The target is aminodeoxychorismate/anthranilate synthase component II from Schleiferiaceae.

Target sequence: MKLLLLDNYDSFTYNLWNYLKMCDVDVEVAYNDQVVVDKIGQYSGIVLSPGPGIPSEAGALMDVISKWAGKRPILGICLGHQAIAEAFGGHLRKLPMPYHGVAHKITFKNIPIFQEIEMPTEVGLYHSWAIESVPSIVEVVAENSENIPMAIYSEHLHLTGLQFHPESIMTTYGLKMIQNWINSL

Starting nanobody, numbered sequentially like the target: EVQLAESGGGLVEPGGSLRLSCAASGRTISDVNMGWGRQAPGKQRELVATIIRPDIIYYVDSVKGRFTISRDNAKNTVYLQMNSLKPEDTAVYYCNAEEVLRRGKTIESWGQGTQVTVSS

The predicted pose of the binder on its target:
């Protein structure tokens, strides 16, 4: 099993990479402006890293989703989660008060990434944008106490997005979530 | 609001082919998610194929490799090419449009449907 980690120039990509490696998978890292989009079919799955800014400004991020959604499993983290929503015609909104390294509790639906995780669970938040709407083929499957979407899922397209950071120390079961996603491949 | 008109259904023998058309008006099809659903007698409507903007295509497993969804933006029309038809494909086929709005709302429109019957 070999995964692509699409690096959106995130300051902490190494932490996400390390969690993936701890799950006994091969991981190749490519920056969003250096990846060869047409050759991504060689990977068993795609992980979209966090990163600065908005999805449309993140190199090939939107192109990767457009070409490979429904053809390869995709896990999007923070920026990557937001990019999945926008690629599918959804909308983002800017939060009136951004989250800057805070732990929040979330509730969630029973989907593969959350298997055997107690609910509610704590997650680390580091974002100024949130999903406002998504099309029906993509479902909001987790929310925090302020009803802000924290995860999206499509079984049909094998898409998972997390608004929070599983690689953060504040995300109690973050490694378990990553292992669960890899096991669902 | 988008209005949808399906055509191209009919009676066909097993192994045959049909091409369904869905003419849309009121909205440009490239601005919304377009798809096909079907409802067999005594069953719930199921999704068959969809083109999610910009061009992400999904098929339900039972038709993958046999059906092809496509669109012609100039004609504002979506097609479903159905090959290698089986009796279990017998259903009313409906065109679908979905517009994702702000504030967590969507608008979903369905056509009137076109009957496809596969029998010897």

All structures and binding effects here are computed, not measured.

## Trial 1: R102V

Q: The binder's Arg102, in CDR3, rests against the target's His91, hydrogen-bonds to its Leu92 backbone and forms a salt bridge with its Glu132. Is R102V predicted to compromise binding?

A: Yes. No reliable pose emerges, but a short, uncharged valine presumably cannot replace either polar link.

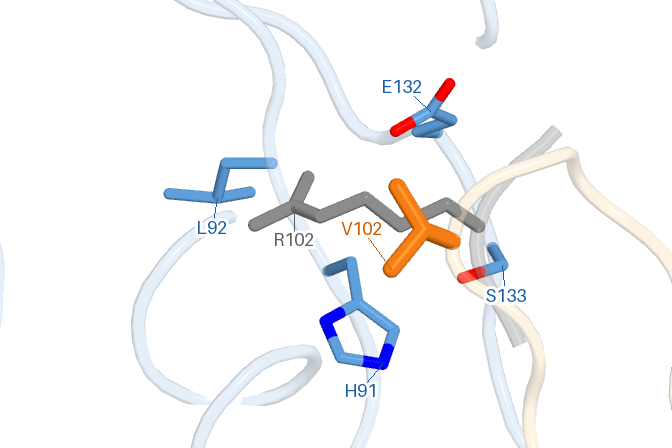
R102V near His91, Leu92 and Glu132, with the old side chain gray, the new one orange and target residues blue. Each close-up shows one of several predicted models, with close polar atoms joined by dashes; the text goes by what most predictions agree on, which may be fewer bonds.

## Trial 2: R53V and V100M

Q: In CDR2, Arg53 grazes target residues Ala87 to Gly89. In CDR3, Val100 nestles against the target's Gly89 and Ser133 to Pro135, its backbone bonding to His91. Tighter or looser predicted binding after R53V and V100M?

A: Much looser, with no dependable pose. Methionine may crowd valine's niche, though either change could be responsible.

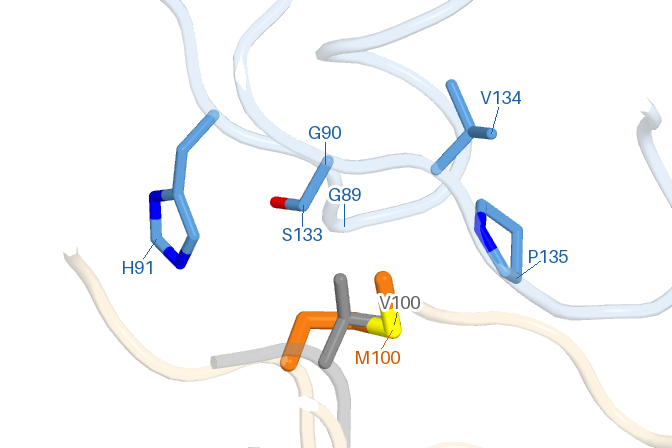
V100M beside the target's Gly89, His91 and Ser133 to Pro135.

## Trial 3: I56Y and E98G

Q: CDR2's Ile56 lies against the target's Ser66, Ala69 and Phe88. CDR3's Glu98 contacts the target's Pro135 and hydrogen-bonds to Ser136. With I56Y and E98G, does the modelled binder hold on more tightly?

A: Seemingly not; its grip loosens greatly and its placement is uncertain. Glycine's missing side chain or tyrosine's bulk could be the cause.

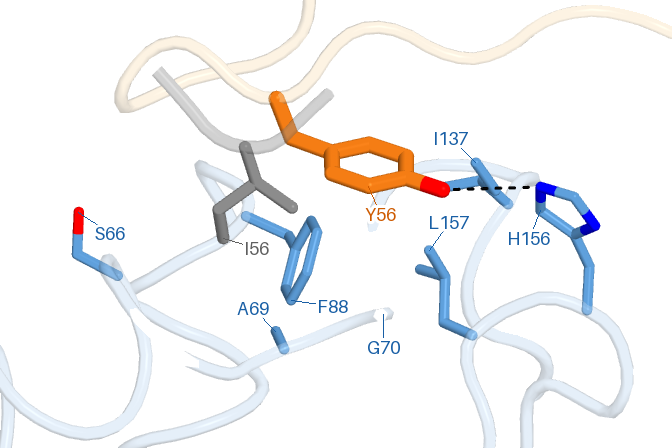
I56Y near the target's Ser66, Ala69 and Phe88.

## Trial 4: T50L

Q: Thr50 in CDR2 only brushes the target's Ile137. What is the expected binding outcome of T50L?

A: Probably improved binding, and the change is kept. Leucine settles against Ile137, taking over from the binder's Ile52, while the binder's Asn33 gains a hydrogen bond to the target's Phe88 backbone. A longer, nonpolar side chain likely covers Ile137 better.

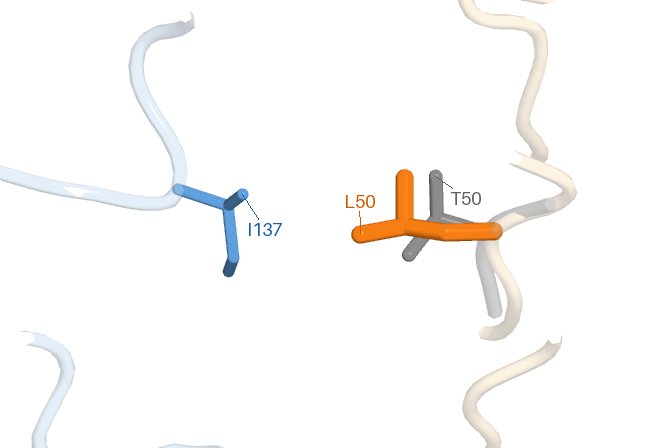
T50L beside the target's Ile137.

## Trial 5: R53F and R102S

Q: Arg53 skims the target's Ala87 and Gly89, while Arg102 bonds to its Leu92 and Glu132. Compare the R53F/R102S variant with the current lead: which is predicted to bind more tightly?

A: The current lead, by far. Both new residues make only glancing contact. Losing Arg102's bonds is the likelier cause, given trial 1.

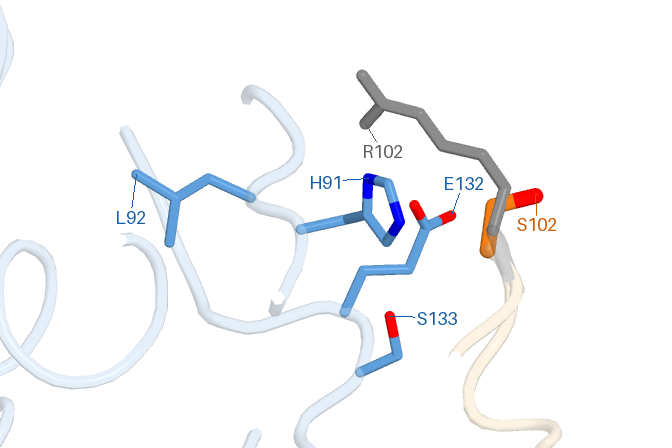
R102S near the target's His91, Leu92 and Glu132.

## Trial 6: D55N and L101G

Q: CDR2's Asp55 grazes the target's Ser66, and CDR3's Leu101 bonds through its backbone to the target's Ser133. Do D55N and L101G compromise predicted binding?

A: No, it is intact, though the current lead stays. Asn55 still grazes, and Gly101 keeps the bond, which needs no side chain. The binder's Gly104 loses a backbone bond to the target's Glu132 at no evident cost.

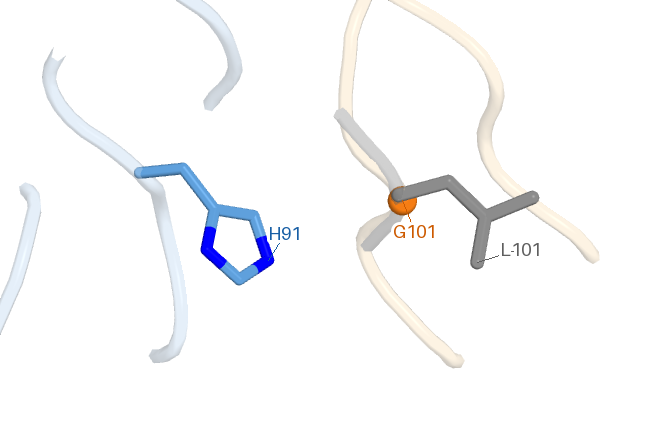
L101G near the target's His91.

## Trial 7: D55S and T106N

Q: Asp55 lightly touches the target's Ser66, as CDR3's Thr106 does its Val134. Tighter or looser modelled binding after D55S and T106N?

A: Tighter, and both carry forward. Ser55 and Asn106 hydrogen-bond to the backbones of those same target residues, and either bond may explain the gain. The binder's Arg103 also forms a salt bridge with the target's Glu132, replacing backbone bonds from Arg103 and Gly104.

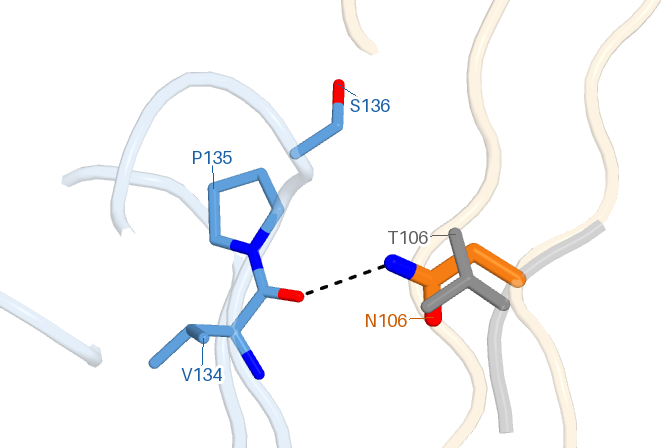
T106N beside the target's Val134, Pro135 and Ser136.

## Trial 8: V32M

Q: Val32 in CDR1 has no lasting contact with the target. Is the V32M variant predicted to hold on more tightly?

A: Seemingly not; its grip stays similar, so the current lead stands. Methionine makes no lasting contact either, which probably explains why.

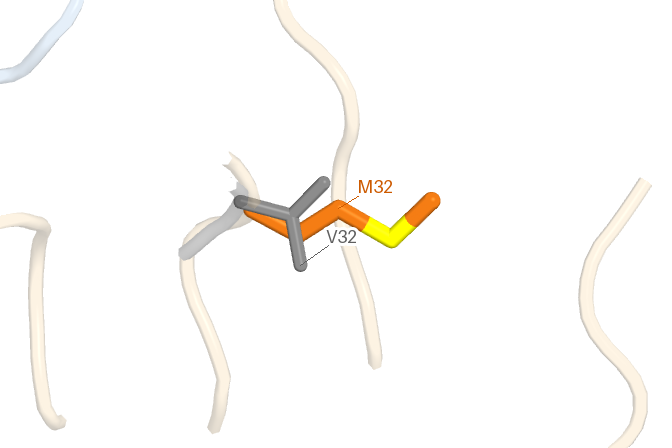
V32M, with no target residue close enough to draw.

## Trial 9: L50F and V100N

Q: Leu50 leans on the target's Ile137, and Val100 sits between its Gly89 and Pro135. What is the expected binding outcome of L50F with V100N?

A: Probably much diminished binding. Phe50 additionally reaches the target's Leu157, and Asn100 adds hydrogen bonds to its Ser133 and Val134 but leaves Gly89. The binder also loses Arg103's salt bridge and Asn106's bond. Burying a polar amide may cost more than its bonds repay, although phenylalanine could contribute.

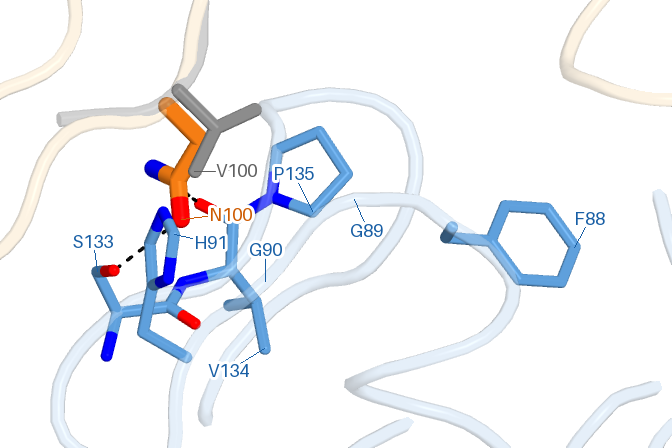
V100N among the target's Gly89, His91 and Ser133 to Pro135.

## Trial 10: E98V and R102N

Q: Glu98 bonds to the target's Ser136, and Arg102 to its Leu92 and Glu132. Which binds more tightly in the prediction, the E98V/R102N variant or the current lead?

A: The current lead, by a wide margin. The variant finds no convincing pose, plausibly because two charged anchors go at once.

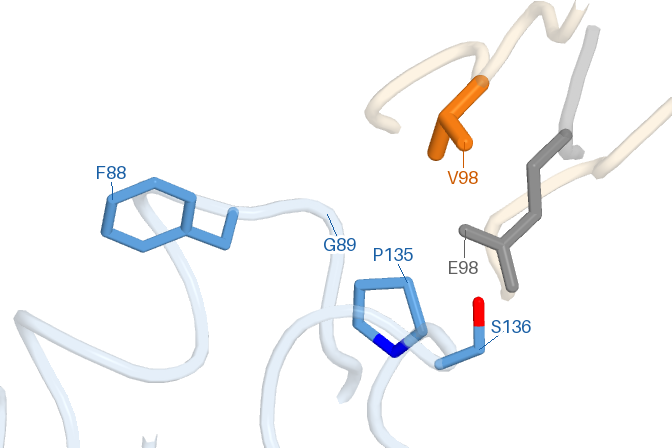
E98V near the target's Pro135 and Ser136.

## Trial 11: L50T and S55Y

Q: Leu50 covers the target's Ile137, and Ser55 bonds to its Ser66 backbone. Are L50T and S55Y expected to compromise binding?

A: Yes. Thr50 loses hold of Ile137, though the binder's Ile52 and Tyr58 move onto it. Tyr55 merely brushes Ser66, and the binder's Asn33 loses its bond. Undoing trial 4 probably explains at least part of the decline.

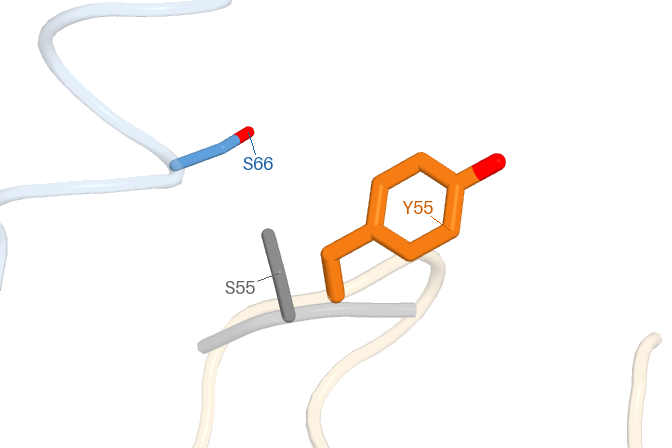
S55Y beside the target's Ser66.

## Trial 12: L101R

Q: Leu101 reaches the target's Ser133 through its own backbone. Tighter or looser predicted binding after L101R?

A: Neither, really, and leucine stays. Arginine keeps the same bond, as glycine did, suggesting the side chain matters little.

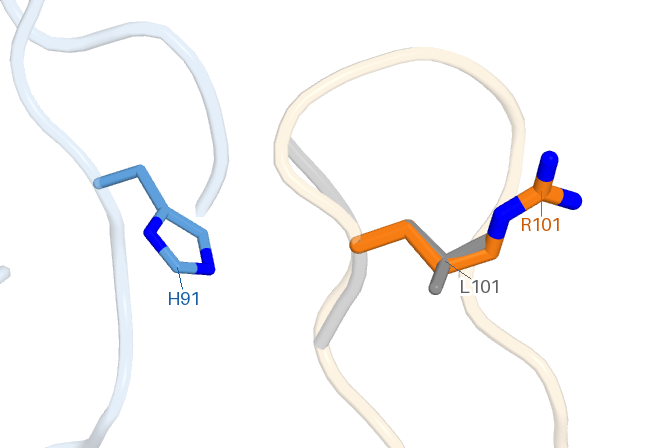
L101R near the target's His91.

## Trial 13: R103G

Q: CDR3's Arg103 forms a salt bridge with the target's Glu132. Does the modelled R103G variant hold on more tightly?

A: Seemingly not; its grip stays similar, and the current lead remains. Gly103 bonds to Glu132 through its backbone instead. With the binder's Arg102 already paired there, a second positive charge looks dispensable.

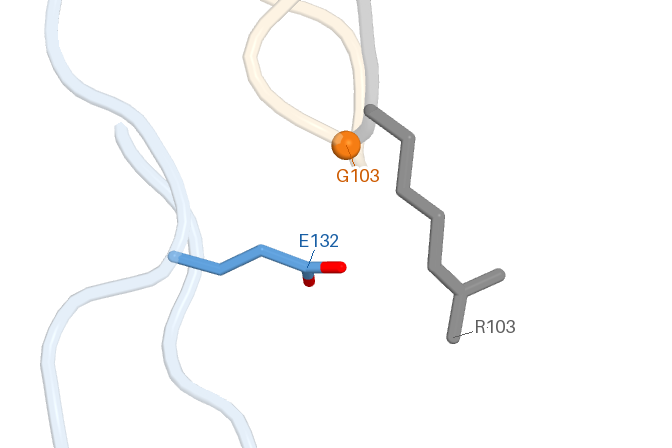
R103G beside the target's Glu132.

## Trial 14: Y58F and N106E

Q: CDR2's Tyr58 lies against the target's His156 and Leu157, hydrogen-bonding to the histidine. Asn106 bonds to the target's Val134 backbone. What binding outcome is expected from Y58F and N106E?

A: Probably diminished binding. Phe58 keeps the packing but lacks a hydroxyl, and Glu106 only skims the target's Val134 and Ser136. Both hydrogen bonds vanish, and either could matter. The binder's Arg103 also loses its salt bridge, and Val100 its contact with the target's Gly89.

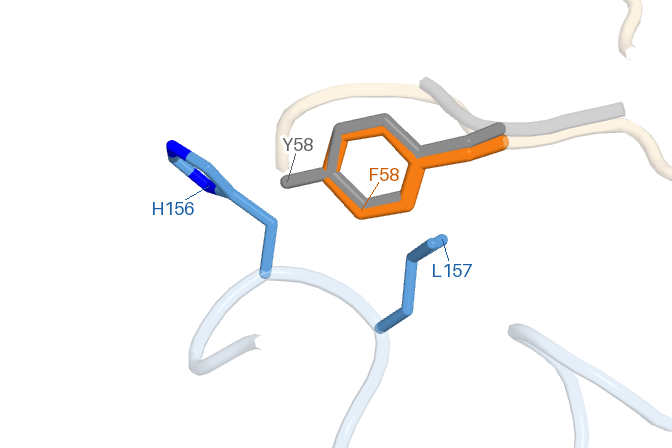
Y58F beside the target's His156 and Leu157.

## Trial 15: L50F and R102L

Q: Leu50 contacts the target's Ile137, while Arg102 engages its His91, Leu92 and Glu132. Compare the L50F/R102L variant with the current lead: which has the tighter predicted binding?

A: The current lead. Phe50 again adds the target's Leu157, but Leu102 keeps only His91, and neither it nor the binder's Arg103 bridges to Glu132. Packing apparently cannot replace arginine's polar links, though phenylalanine's share is unknown.

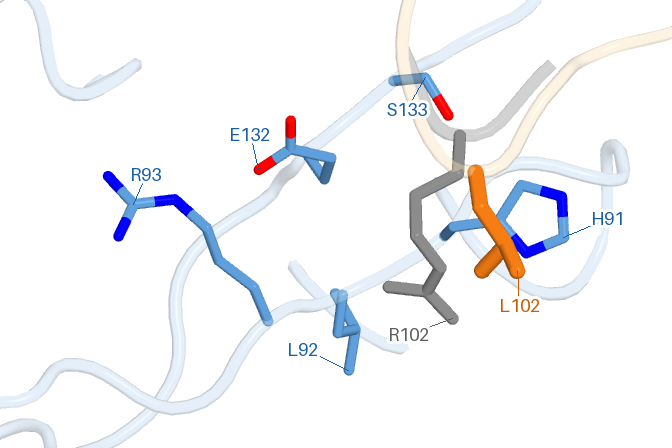
R102L near the target's His91, Leu92 and Glu132.

## Trial 16: V32M and N33V

Q: In CDR1, Val32 makes no sustained target contact, and Asn33 bonds to the target's Phe88 backbone. Do V32M and N33V compromise predicted binding?

A: They don't; they strengthen it, and both are kept. Met32 stays clear, while Val33 trades the bond for contact with the target's Pro135. Since V32M alone changed little, N33V probably supplies the gain, its nonpolar side chain suiting the proline ring.

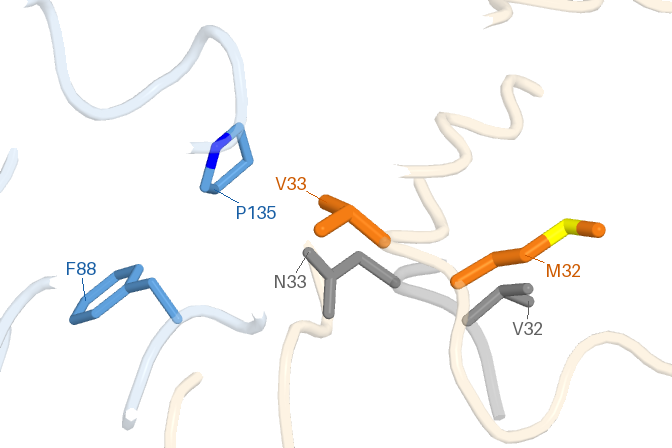
N33V and V32M, with the target's Phe88 and Pro135.

## Trial 17: E98S

Q: Glu98 rests against the target's Pro135 and hydrogen-bonds to both the side chain and backbone of its Ser136. Tighter or looser modelled binding after E98S?

A: Much looser. Serine makes no lasting contact, presumably being too short. The binder's Val33 also leaves the target's Pro135, Val100 leaves its Gly89, and Arg103 loses its salt bridge, suggesting that Glu98 steadies the wider interface.

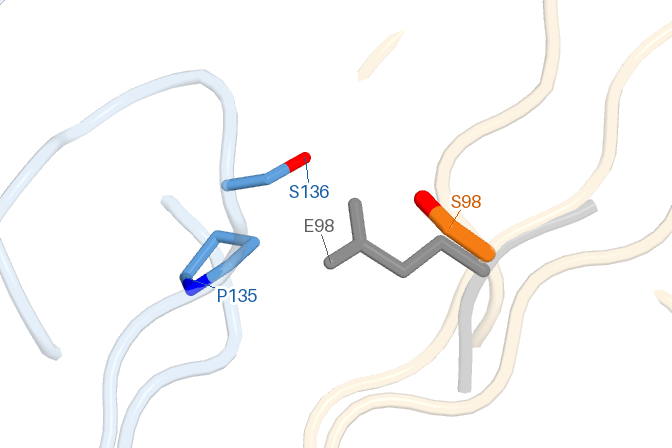
E98S near the target's Pro135 and Ser136.

## What this target wants

The best design comes from trial 16. It carries V32M, N33V, T50L, D55S and T106N, and is predicted to bind far better than the start.

Final sequence: EVQLAESGGGLVEPGGSLRLSCAASGRTISDMVMGWGRQAPGKQRELVALIIRPSIIYYVDSVKGRFTISRDNAKNTVYLQMNSLKPEDTAVYYCNAEEVLRRGKNIESWGQGTQVTVSS

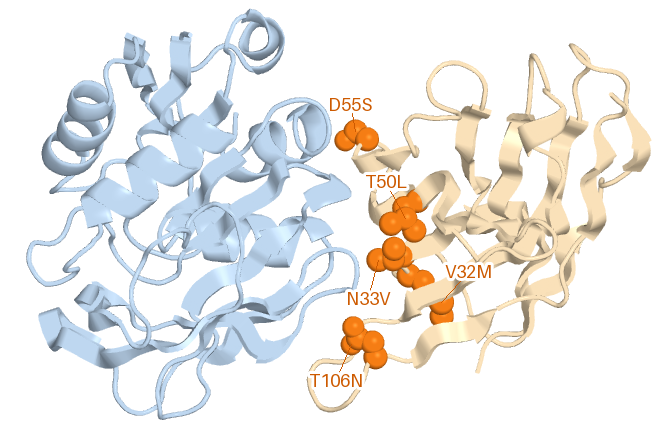
The final complex, with the target pale blue, the binder pale orange and changed side chains as orange spheres.

The predictions favor two long, charged anchors in the binder's CDR3: Glu98 for the target's Ser136, and Arg102 for its Leu92 backbone and Glu132. Every variant replacing either one fares worse.

They also favor modest nonpolar side chains, with Leu50 on the target's Ile137 and Val33 on its Pro135. Val100 in its niche and Ile52 and Ile56 against the target's Phe88 fit this pattern, though none was changed alone. Polar partners for the target's Ser66, His156 and Val134 come from Ser55, Tyr58 and Asn106, on evidence from paired changes.

Binder positions 32, 101 and 103 look tolerant. The predictions argue against shortening or neutralizing the anchors and, less firmly, against a longer or polar residue at 100 or aromatic rings at 50, 55 and 56.